# Minibinder design against DhaS

The target was the dihydroxyacetone kinase transcriptional activator DhaS.

Target sequence: MSNSIITKKALAKSLKKLMNSIPLNKISVKEIVNNCGLNRQTFYYHFQDIYNLLEWIYETEAVESISQYRSYNTWTDGFQKIFNYIESNRRFCMNTLNSLGKNHLDSYLYTVTYDLIIGVVNEVSQNMRATEDNKKFIANFYTLAFTGLVIQWMNGGMKEDSHKIIEKLSELVEGNFMRALERYEKDA

The starting design was a 65-residue, three-helix minibinder: SDEEEVAELRRVLERLADRAGGENAEPAVLFAAMIAGLLSPDPDRRRRFLRLAARLVREIRRRRR

Modelled complex:
């Protein structure tokens, strides 16, 4: 790991720790660097401001999430791991959601969800005559739906059990499939 | 050919079911089958995909009983 990456991770860990108890807009660069034994010059060498560091954190954690979960066994397992990330980082993510940096959380959720969905789309379609435009459209549709549910759950205070949310999604998928199959059998 | 495309989808769905295992196999097959149907260029292929997925779902349910 390069010295630059080690420094960026130290700054990231410091900001995440502070965000567990301090609203993002009240955190100063001075507090961040003091909390990890660095200085303001080191911070500005790597990042333009605190929101640039926040962006780096979410981009880095999206890559790590994808790498950790790259061989998802099912879409439900993958989606559960996304909920687990938010729950494991509850205060950090809620602080972000309620701040001027919320678009970085949105980008995290979109990136990891799209990777999950497009992976299924690509596996299913590898020997089909499907267009790339259609693959991207379908992946984008489900990504927007799933990320919207996560944001709604967060805005509601994360009170509903995420396993129950995923169970409801599975039931909707099954119900849609069963209605399509019943229509086919009736028309046959 | 259409027969090759259906055969390839069957192998994909079987692989997804095996990889998921247990209670997760059915949701994996159903989601993948829906995506395959949405990507299919014509109604005949969609119907074949639905038949295939229905057969696999019934087999998965039988194994779980």
């Amino acid at each position: 790991m390069s010295n630059s990456i080690i420094t960026k991770k130290a700054l990231a860990k410091s900001l995440k720790k502070l965000m567990n108890s301090i609203p993002l807009n009240k955190i100063s660069v001075k507090e961040i660097v003091n909390n990890c034994g660095l200085n303001r010059q080191t911070f500005y060498y790597h990042f333009q401001d605190i929101y640039n560091l926040l962006e780096w954190i979410y981009e880095t954690e999206a890559v790590e999430s994808i790498s950790q979960y790259r061989s998802y066994n099912t879409w439900t397992d993958g989606f559960q791991k996304i909920f687990n990330y938010i729950e494991s980082n509850r205060r950090f993510c809620m602080n972000t959601l309620n701040s001027l940096g919320k678009n970085h959380l949105d980008s995290y959720l979109y990136t990891v969800t799209y990777d999950l969905i497009i992976g299924v789309v690509n596996e299913v379609s590898q020997n089909m005559r499907a267009t790339e435009d259609n693959k991207k459209f379908i992946a984008n549709f489900y990504t927007l739906a799933f990320t919207g549910l996560v944001i709604q759950w967060m805005n509601g205070g994360m009170k509903e059990d995420s396993h129950k949310i995923i169970e409801k999604l599975s039931e909707l998928v099954e119900g849609n499939f069963m209605r399509a199959l019943e229509r086919y059998e009736k028309d046959a | 050919s259409d027969e090759e495309e259906v055969a390839e989808l069957r192998r994909v769905l079987e692989r997804l079911a095996d990889r998921a295992g247990g209670e997760n196999a059915e949701p994996a097959v159903l989601f993948a089958a829906m995506i395959a149907g949405l990507l299919s260029p014509d109604p005949d292929r969609r119907r074949r995909f639905l038949r295939l997925a229905a057969r696999l779902v019934r087999e998965i349910r039988r194994r779980r009983r």

The site on DhaS was mostly helical, taking in residues 73–76, parts of the stretch from Val120 to Tyr142, and a run from Ser170 to Tyr184. All structures and outcomes below were computed, with scoring at the binding interface, and none was measured. Each mutant carried two changes to the binder and was compared with the current lead, initially the starting design.

## 1. R15K and R19H

Both changes replaced arginines in the binder's first helix. The starting design could not be placed reliably on DhaS, so none of its residues had known contacts. The predicted effect was negative. Lysine kept the positive charge and histidine would largely lose it, but the mutant's placement was also uncertain, leaving the cause unclear.

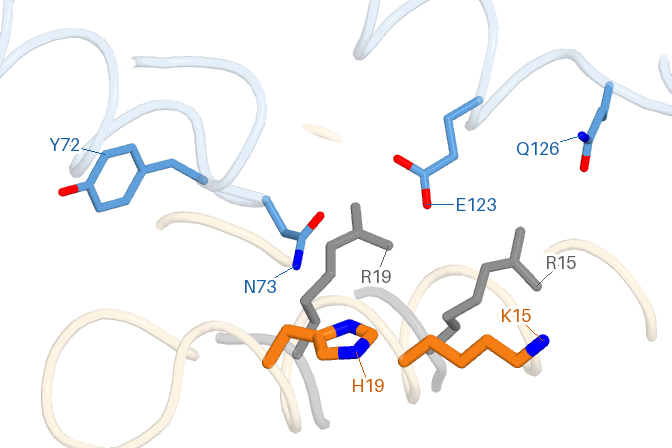
R15K and R19H with target Tyr72, Asn73, Glu123 and Gln126, showing old side chains in gray, new ones in orange and target residues in blue. In every panel, a dashed line is a polar contact in that particular model; only those that persist from model to model count as bonds in the text.

## 2. R15L and L39I

Arg15 in helix 1 became hydrophobic, and Leu39 in helix 2 became its isomer, isoleucine. The pair was expected to hurt, and no dependable pose emerged. Isoleucine branches close to the backbone and suits helices less well than leucine, which may have contributed.

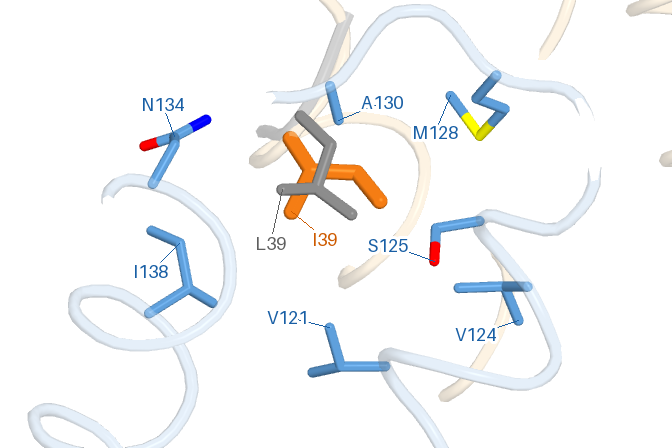
L39I with target residues including Val121, Ala130, Asn134 and Ile138.

## 3. E8R and L39A

This mutant reversed the charge of Glu8 in helix 1 and trimmed Leu39 to a methyl group. It was inferior by the score. Its orientation on the target stayed unresolved, so the loss of hydrophobic bulk could not be separated from the charge swap.

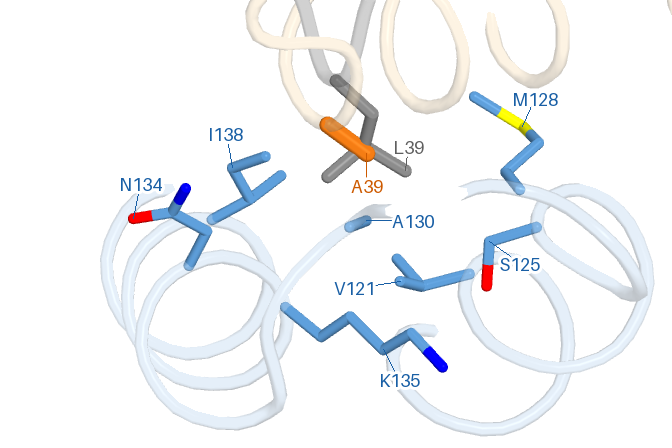
L39A with target residues including Ala130, Asn134, Lys135 and Ile138.

## 4. V12A and E26L

Val12 in helix 1 was shortened, and the acidic Glu26 in helix 2 became leucine. The predicted effect was about neutral. This model did yield contacts: Ala12 rested against target Glu123, while Leu26 found no consistent partner. They brought no clear gain, and the starting design remained the current lead.

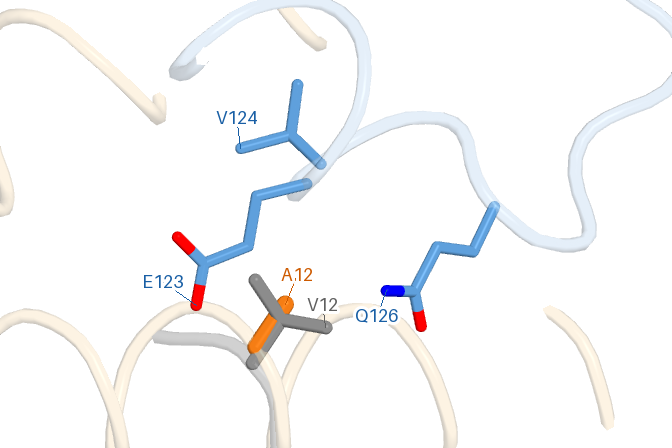
V12A with target Glu123, Val124 and Gln126.

## 5. A33M and I35L

Within helix 2, Ala33 grew into methionine and Ile35 was reshaped to leucine. These changes were computed to be unfavorable. Both preserved hydrophobic character, suggesting that size or shape mattered, though there was no trustworthy pose to confirm it.

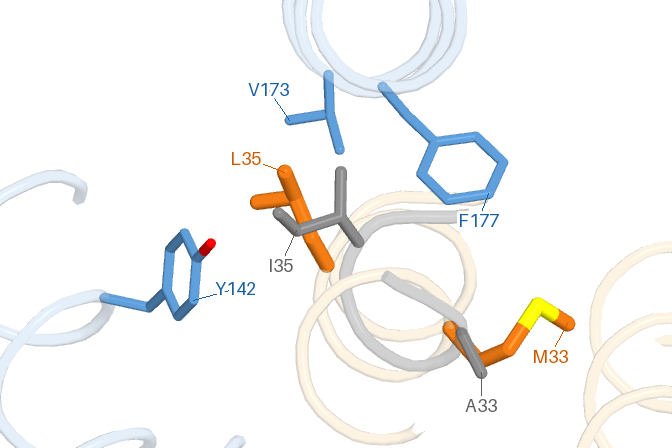
A33M and I35L with target Tyr142, Val173 and Phe177, the old binder superposed on the new pose.

## 6. A36L and R47M

Leucine replaced Ala36 in helix 2, and methionine replaced Arg47 in helix 3. Together they had a negative predicted effect. The binder gained nonpolar surface without settling on the target, and no contacts explained the decline.

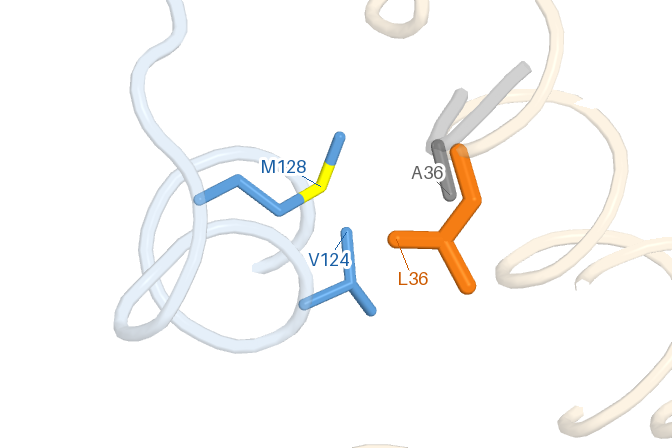
A36L with target Val124 and Met128.

## 7. L9A and F49D

Two large hydrophobic residues were replaced, Leu9 in helix 1 by alanine and Phe49 in helix 3 by aspartate. The mutant was expected to hurt binding, and its pose was uncertain. Losing such side chains could have weakened either the binder's own packing or a surface it might present to DhaS.

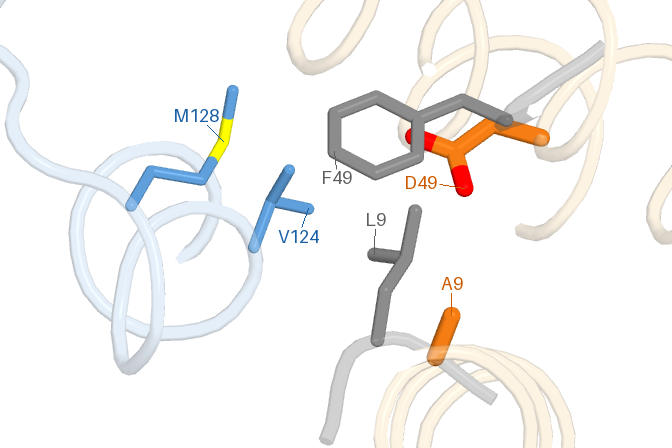
L9A and F49D with target Val124 and Met128.

## 8. F31D and L39I

In helix 2, the aromatic Phe31 became aspartate, and Leu39 again became isoleucine. By the score, the result was inferior. No reliable placement was found, but a charge in this hydrophobic stretch would plausibly be costly to bury. The shared L39I change could also have been responsible.

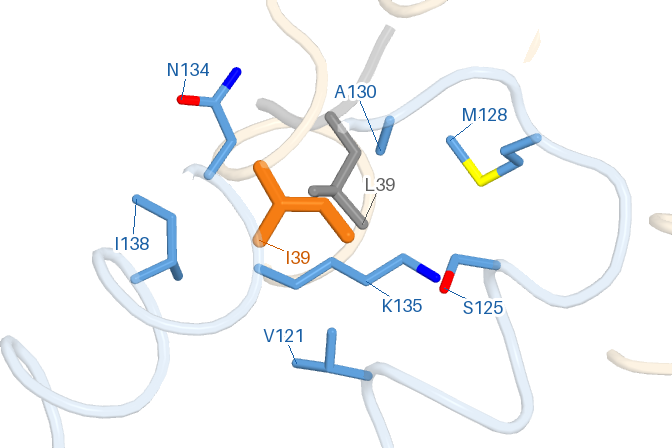
L39I with target residues including Val121, Met128, Lys135 and Ile138.

## 9. E5Y and S40F

Aromatic rings replaced Glu5 in helix 1 and Ser40 in the loop after helix 2. The score showed little difference. Although rings offer broad packing surfaces, these did not anchor the binder in a definite position.

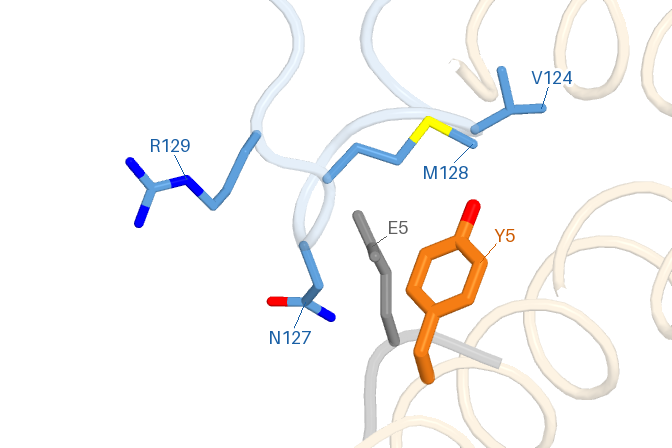
E5Y with target Val124, Asn127, Met128 and Arg129.

## 10. L30I and A53L

Leu30 in helix 2 became isoleucine, and Ala53 in helix 3 was enlarged to leucine. The combination was computed to be unfavorable. Altered packing between the helices was one possibility, but the model was too uncertain to show a cause.

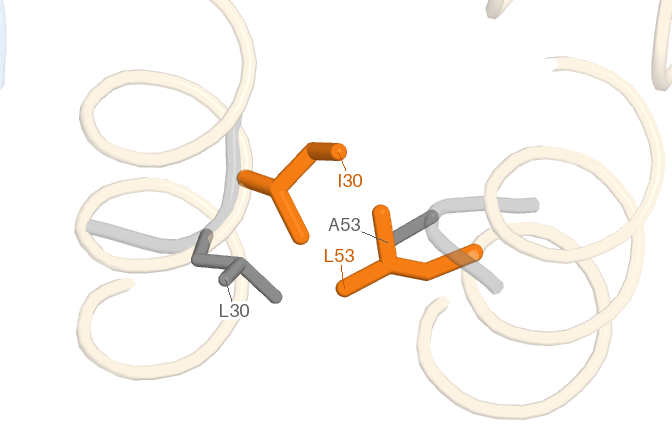
L30I and A53L, with the old binder superposed on the new pose and no target residue near enough to draw.

## 11. P27Y and L38F

This mutant put aromatic residues toward both ends of helix 2, in place of Pro27 and Leu38. It was expected neither to help nor to hurt appreciably. With the binder still lacking a defined pose, this said little about what either position would tolerate in an interface.

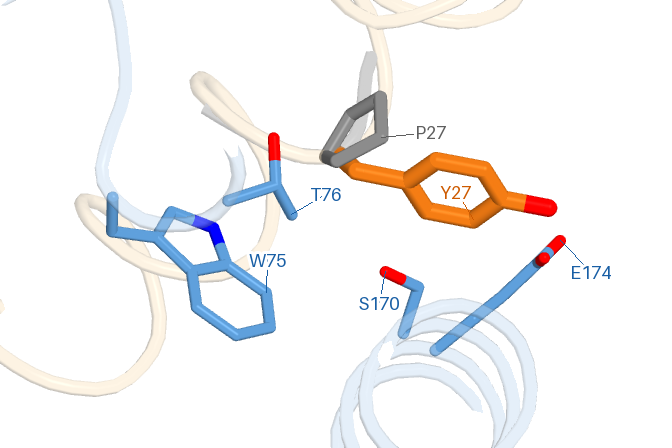
P27Y with target Trp75, Thr76, Ser170 and Glu174.

## 12. E5S and A33N

Small polar residues took the places of Glu5 in helix 1 and Ala33 in helix 2. The predicted effect was negative, again without a credible pose. Methionine at position 33 had also accompanied a decline, so there may have been little room there for more than alanine.

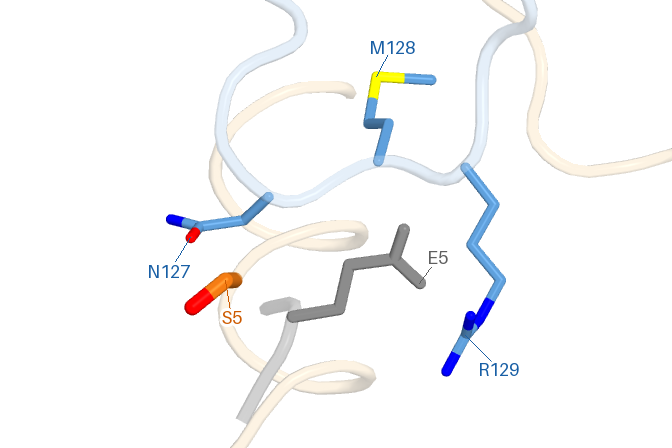
E5S with target Asn127, Met128 and Arg129.

## 13. A32H and R61F

Ala32 in helix 2 became histidine, and Arg61 near the end of helix 3 became phenylalanine. The changes were expected to hurt. One added bulk and the other removed a charge, but an unresolved placement left no way to tell which mattered.

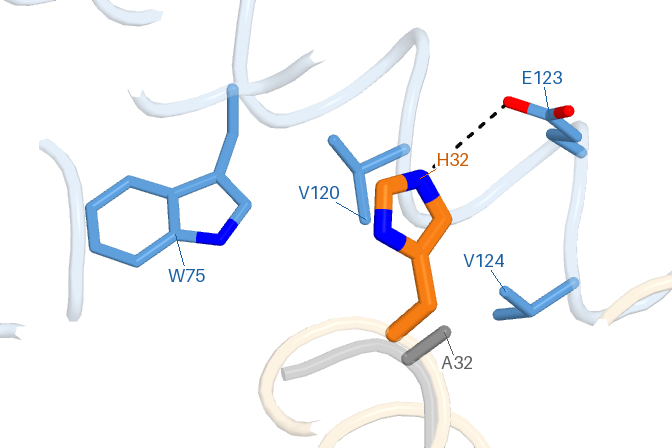
A32H with target Trp75, Val120, Glu123 and Val124.

## 14. E8A and L38Q

Glu8 in helix 1 lost its charge and most of its length, while Leu38 in helix 2 became polar glutamine. Neither old residue had an established partner. The predicted effect was strongly positive, and this mutant became the current lead.

The binder now had a defined pose. Ala8 packed against target Asn127, and Gln38 both lay against target Tyr142 and hydrogen-bonded to it. Glutamine's amide can pair with a tyrosine hydroxyl, as neither leucine nor the earlier phenylalanine could, and this may have helped fix the orientation. Alanine may also have allowed helix 1 a closer approach than glutamate or arginine. Neither change was tested alone, so the credit belonged to the pair.

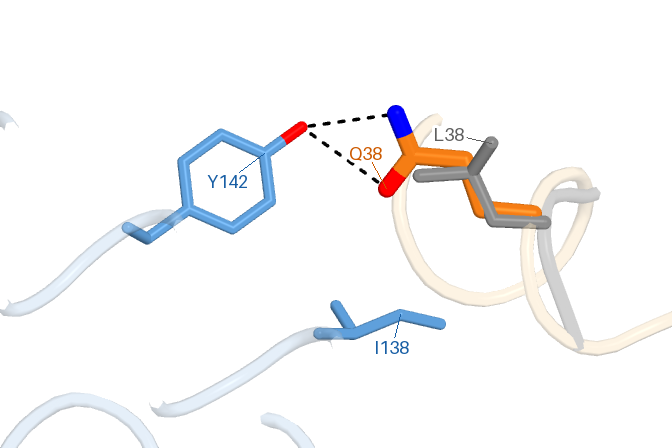
L38Q with target Ile138 and Tyr142.

## 15. A8L and A32R

Two alanines of the current lead were enlarged. Ala8 had packed against target Asn127, and Ala32 had just grazed target Val120 and Val124. The mutant was computed to be highly unfavorable.

The defined pose was lost. Arginine would have brought a long, charged side chain beside two valines, and leucine could have crowded Asn127. Tight space was a reasonable inference, consistent with the earlier declines involving Arg8 and His32, though either change might have dominated.

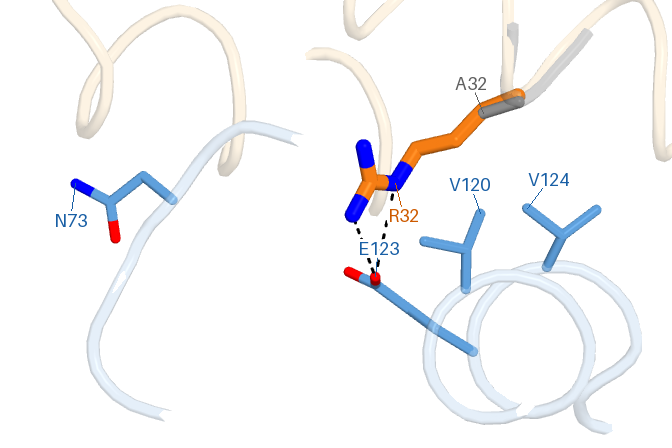
A32R with target Asn73, Val120, Glu123 and Val124.

## 16. S40Q and F49Y

The loop residue Ser40, which had brushed target Met128, became glutamine. Phe49 in helix 3, which had packed on the same methionine, gained a hydroxyl. This mutant was superior by the score and became the current lead, retaining Ala8 and Gln38.

Gln40 still made only glancing contact with Met128, and Tyr49 preserved the packing. Aromatic rings pair well with methionine, and the earlier aspartate at position 49 had offered no such surface. Elsewhere, binder Ala36 gained contact with target Val124. A small adjustment in fit may have helped, since the changed residues' own contacts did not explain the gain.

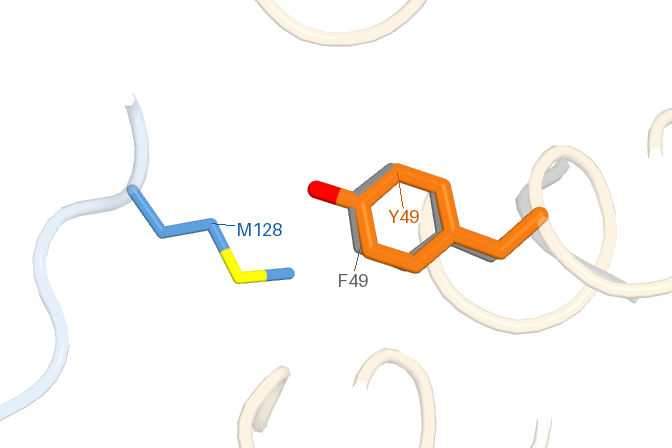
F49Y with target Met128.

## 17. A32G and G37V

Both changes lay in helix 2, where Ala32 had lightly touched target Val120 and Val124 and Gly37 had no persistent target contact. They were computed to be favorable and joined the four changes already in the current lead.

Gly32 only skimmed Val124, and Val37 made no steady contact with DhaS. Binder Phe31, however, now packed on target Val120. Three other contacts disappeared: binder Leu16 with target Glu123, Met34 with Val173, and Ala36 with Val124. Removing the methyl at position 32 may have let Phe31 settle differently, in keeping with the poorer results for histidine and arginine. Alternatively, replacing flexible Gly37 may have steadied the binder itself.

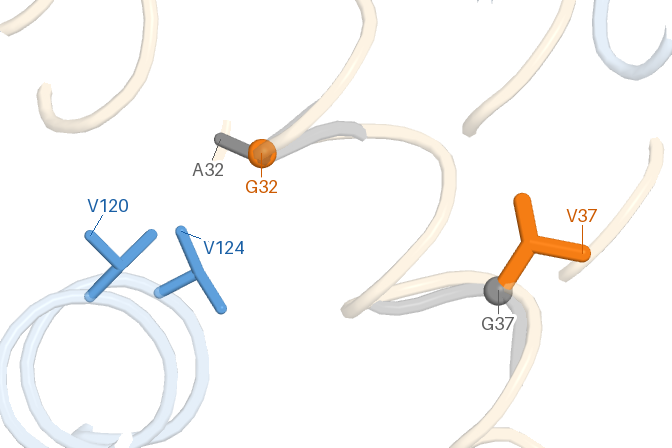
A32G and G37V with target Val120 and Val124.

## 18. V12T and P27L

Val12, packed against target Glu123 and Val124, became the similarly shaped but polar threonine. Leucine replaced Pro27, which had packed on target Trp75 and Ser170 and made a backbone hydrogen bond to Trp75. The predicted effect was negative, and the current lead was kept.

Thr12 retained both neighbors. Leu27 still met Ser170 but lost both interactions with Trp75. Proline's compact, rigid ring probably suited the tryptophan in this pose; the neutral result with Tyr27 had come before any such contact was established. A hydroxyl beside Val124 might also have carried a cost.

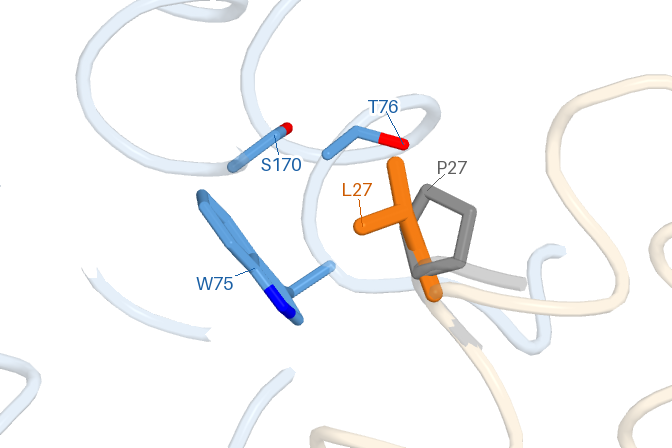
P27L with target Trp75, Thr76 and Ser170.

## The final design

The best design was mutant 17, carrying E8A, A32G, G37V, L38Q, S40Q and F49Y. It was far superior to the start by the score, with a confidently predicted interface.

Final sequence: SDEEEVAALRRVLERLADRAGGENAEPAVLFGAMIAVQLQPDPDRRRRYLRLAARLVREIRRRRR

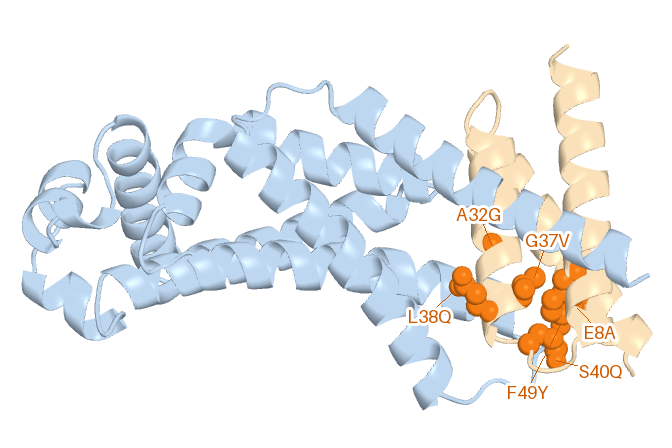
The whole final complex, with DhaS in pale blue, the binder in pale orange and side chains that differ from the start as orange spheres.

## What the predictions favored

The predictions favored a hydrophobic center built on helix 2. Binder Phe31 packed on target Trp75, Val120, Tyr142 and Val173; Ile35 on Val120, Val121 and Val124; and Leu39 on Ala130, Asn134, Lys135 and Ile138. Target Phe177 was surrounded by binder Leu30, Met34, Leu50, Ala53 and Ala54, with Leu50 also reaching Ala180 and Leu181. Binder Val12 met target Glu123 and Val124, and an aromatic residue at position 49 suited target Met128.

Polar interactions complemented this packing. Binder Gln38 hydrogen-bonded to target Tyr142, Asn24 to Thr76, Arg51 to Tyr184, and the Pro27 backbone to Trp75. Binder Arg19 and Arg61 formed salt bridges with target Glu123 and Glu174, respectively.

Because every change came paired with another, and many were tried before a pose existed, advice on single positions remained inference. The predictions disfavored bulk at binder positions 8 and 32, aspartate in place of the rings at 31 and 49, and replacement of Leu39 or the salt-bridging arginines. They favored keeping the hydrophobic face intact, with very small residues at 8 and 32, proline at 27 and a hydrogen-bonding amide at 38.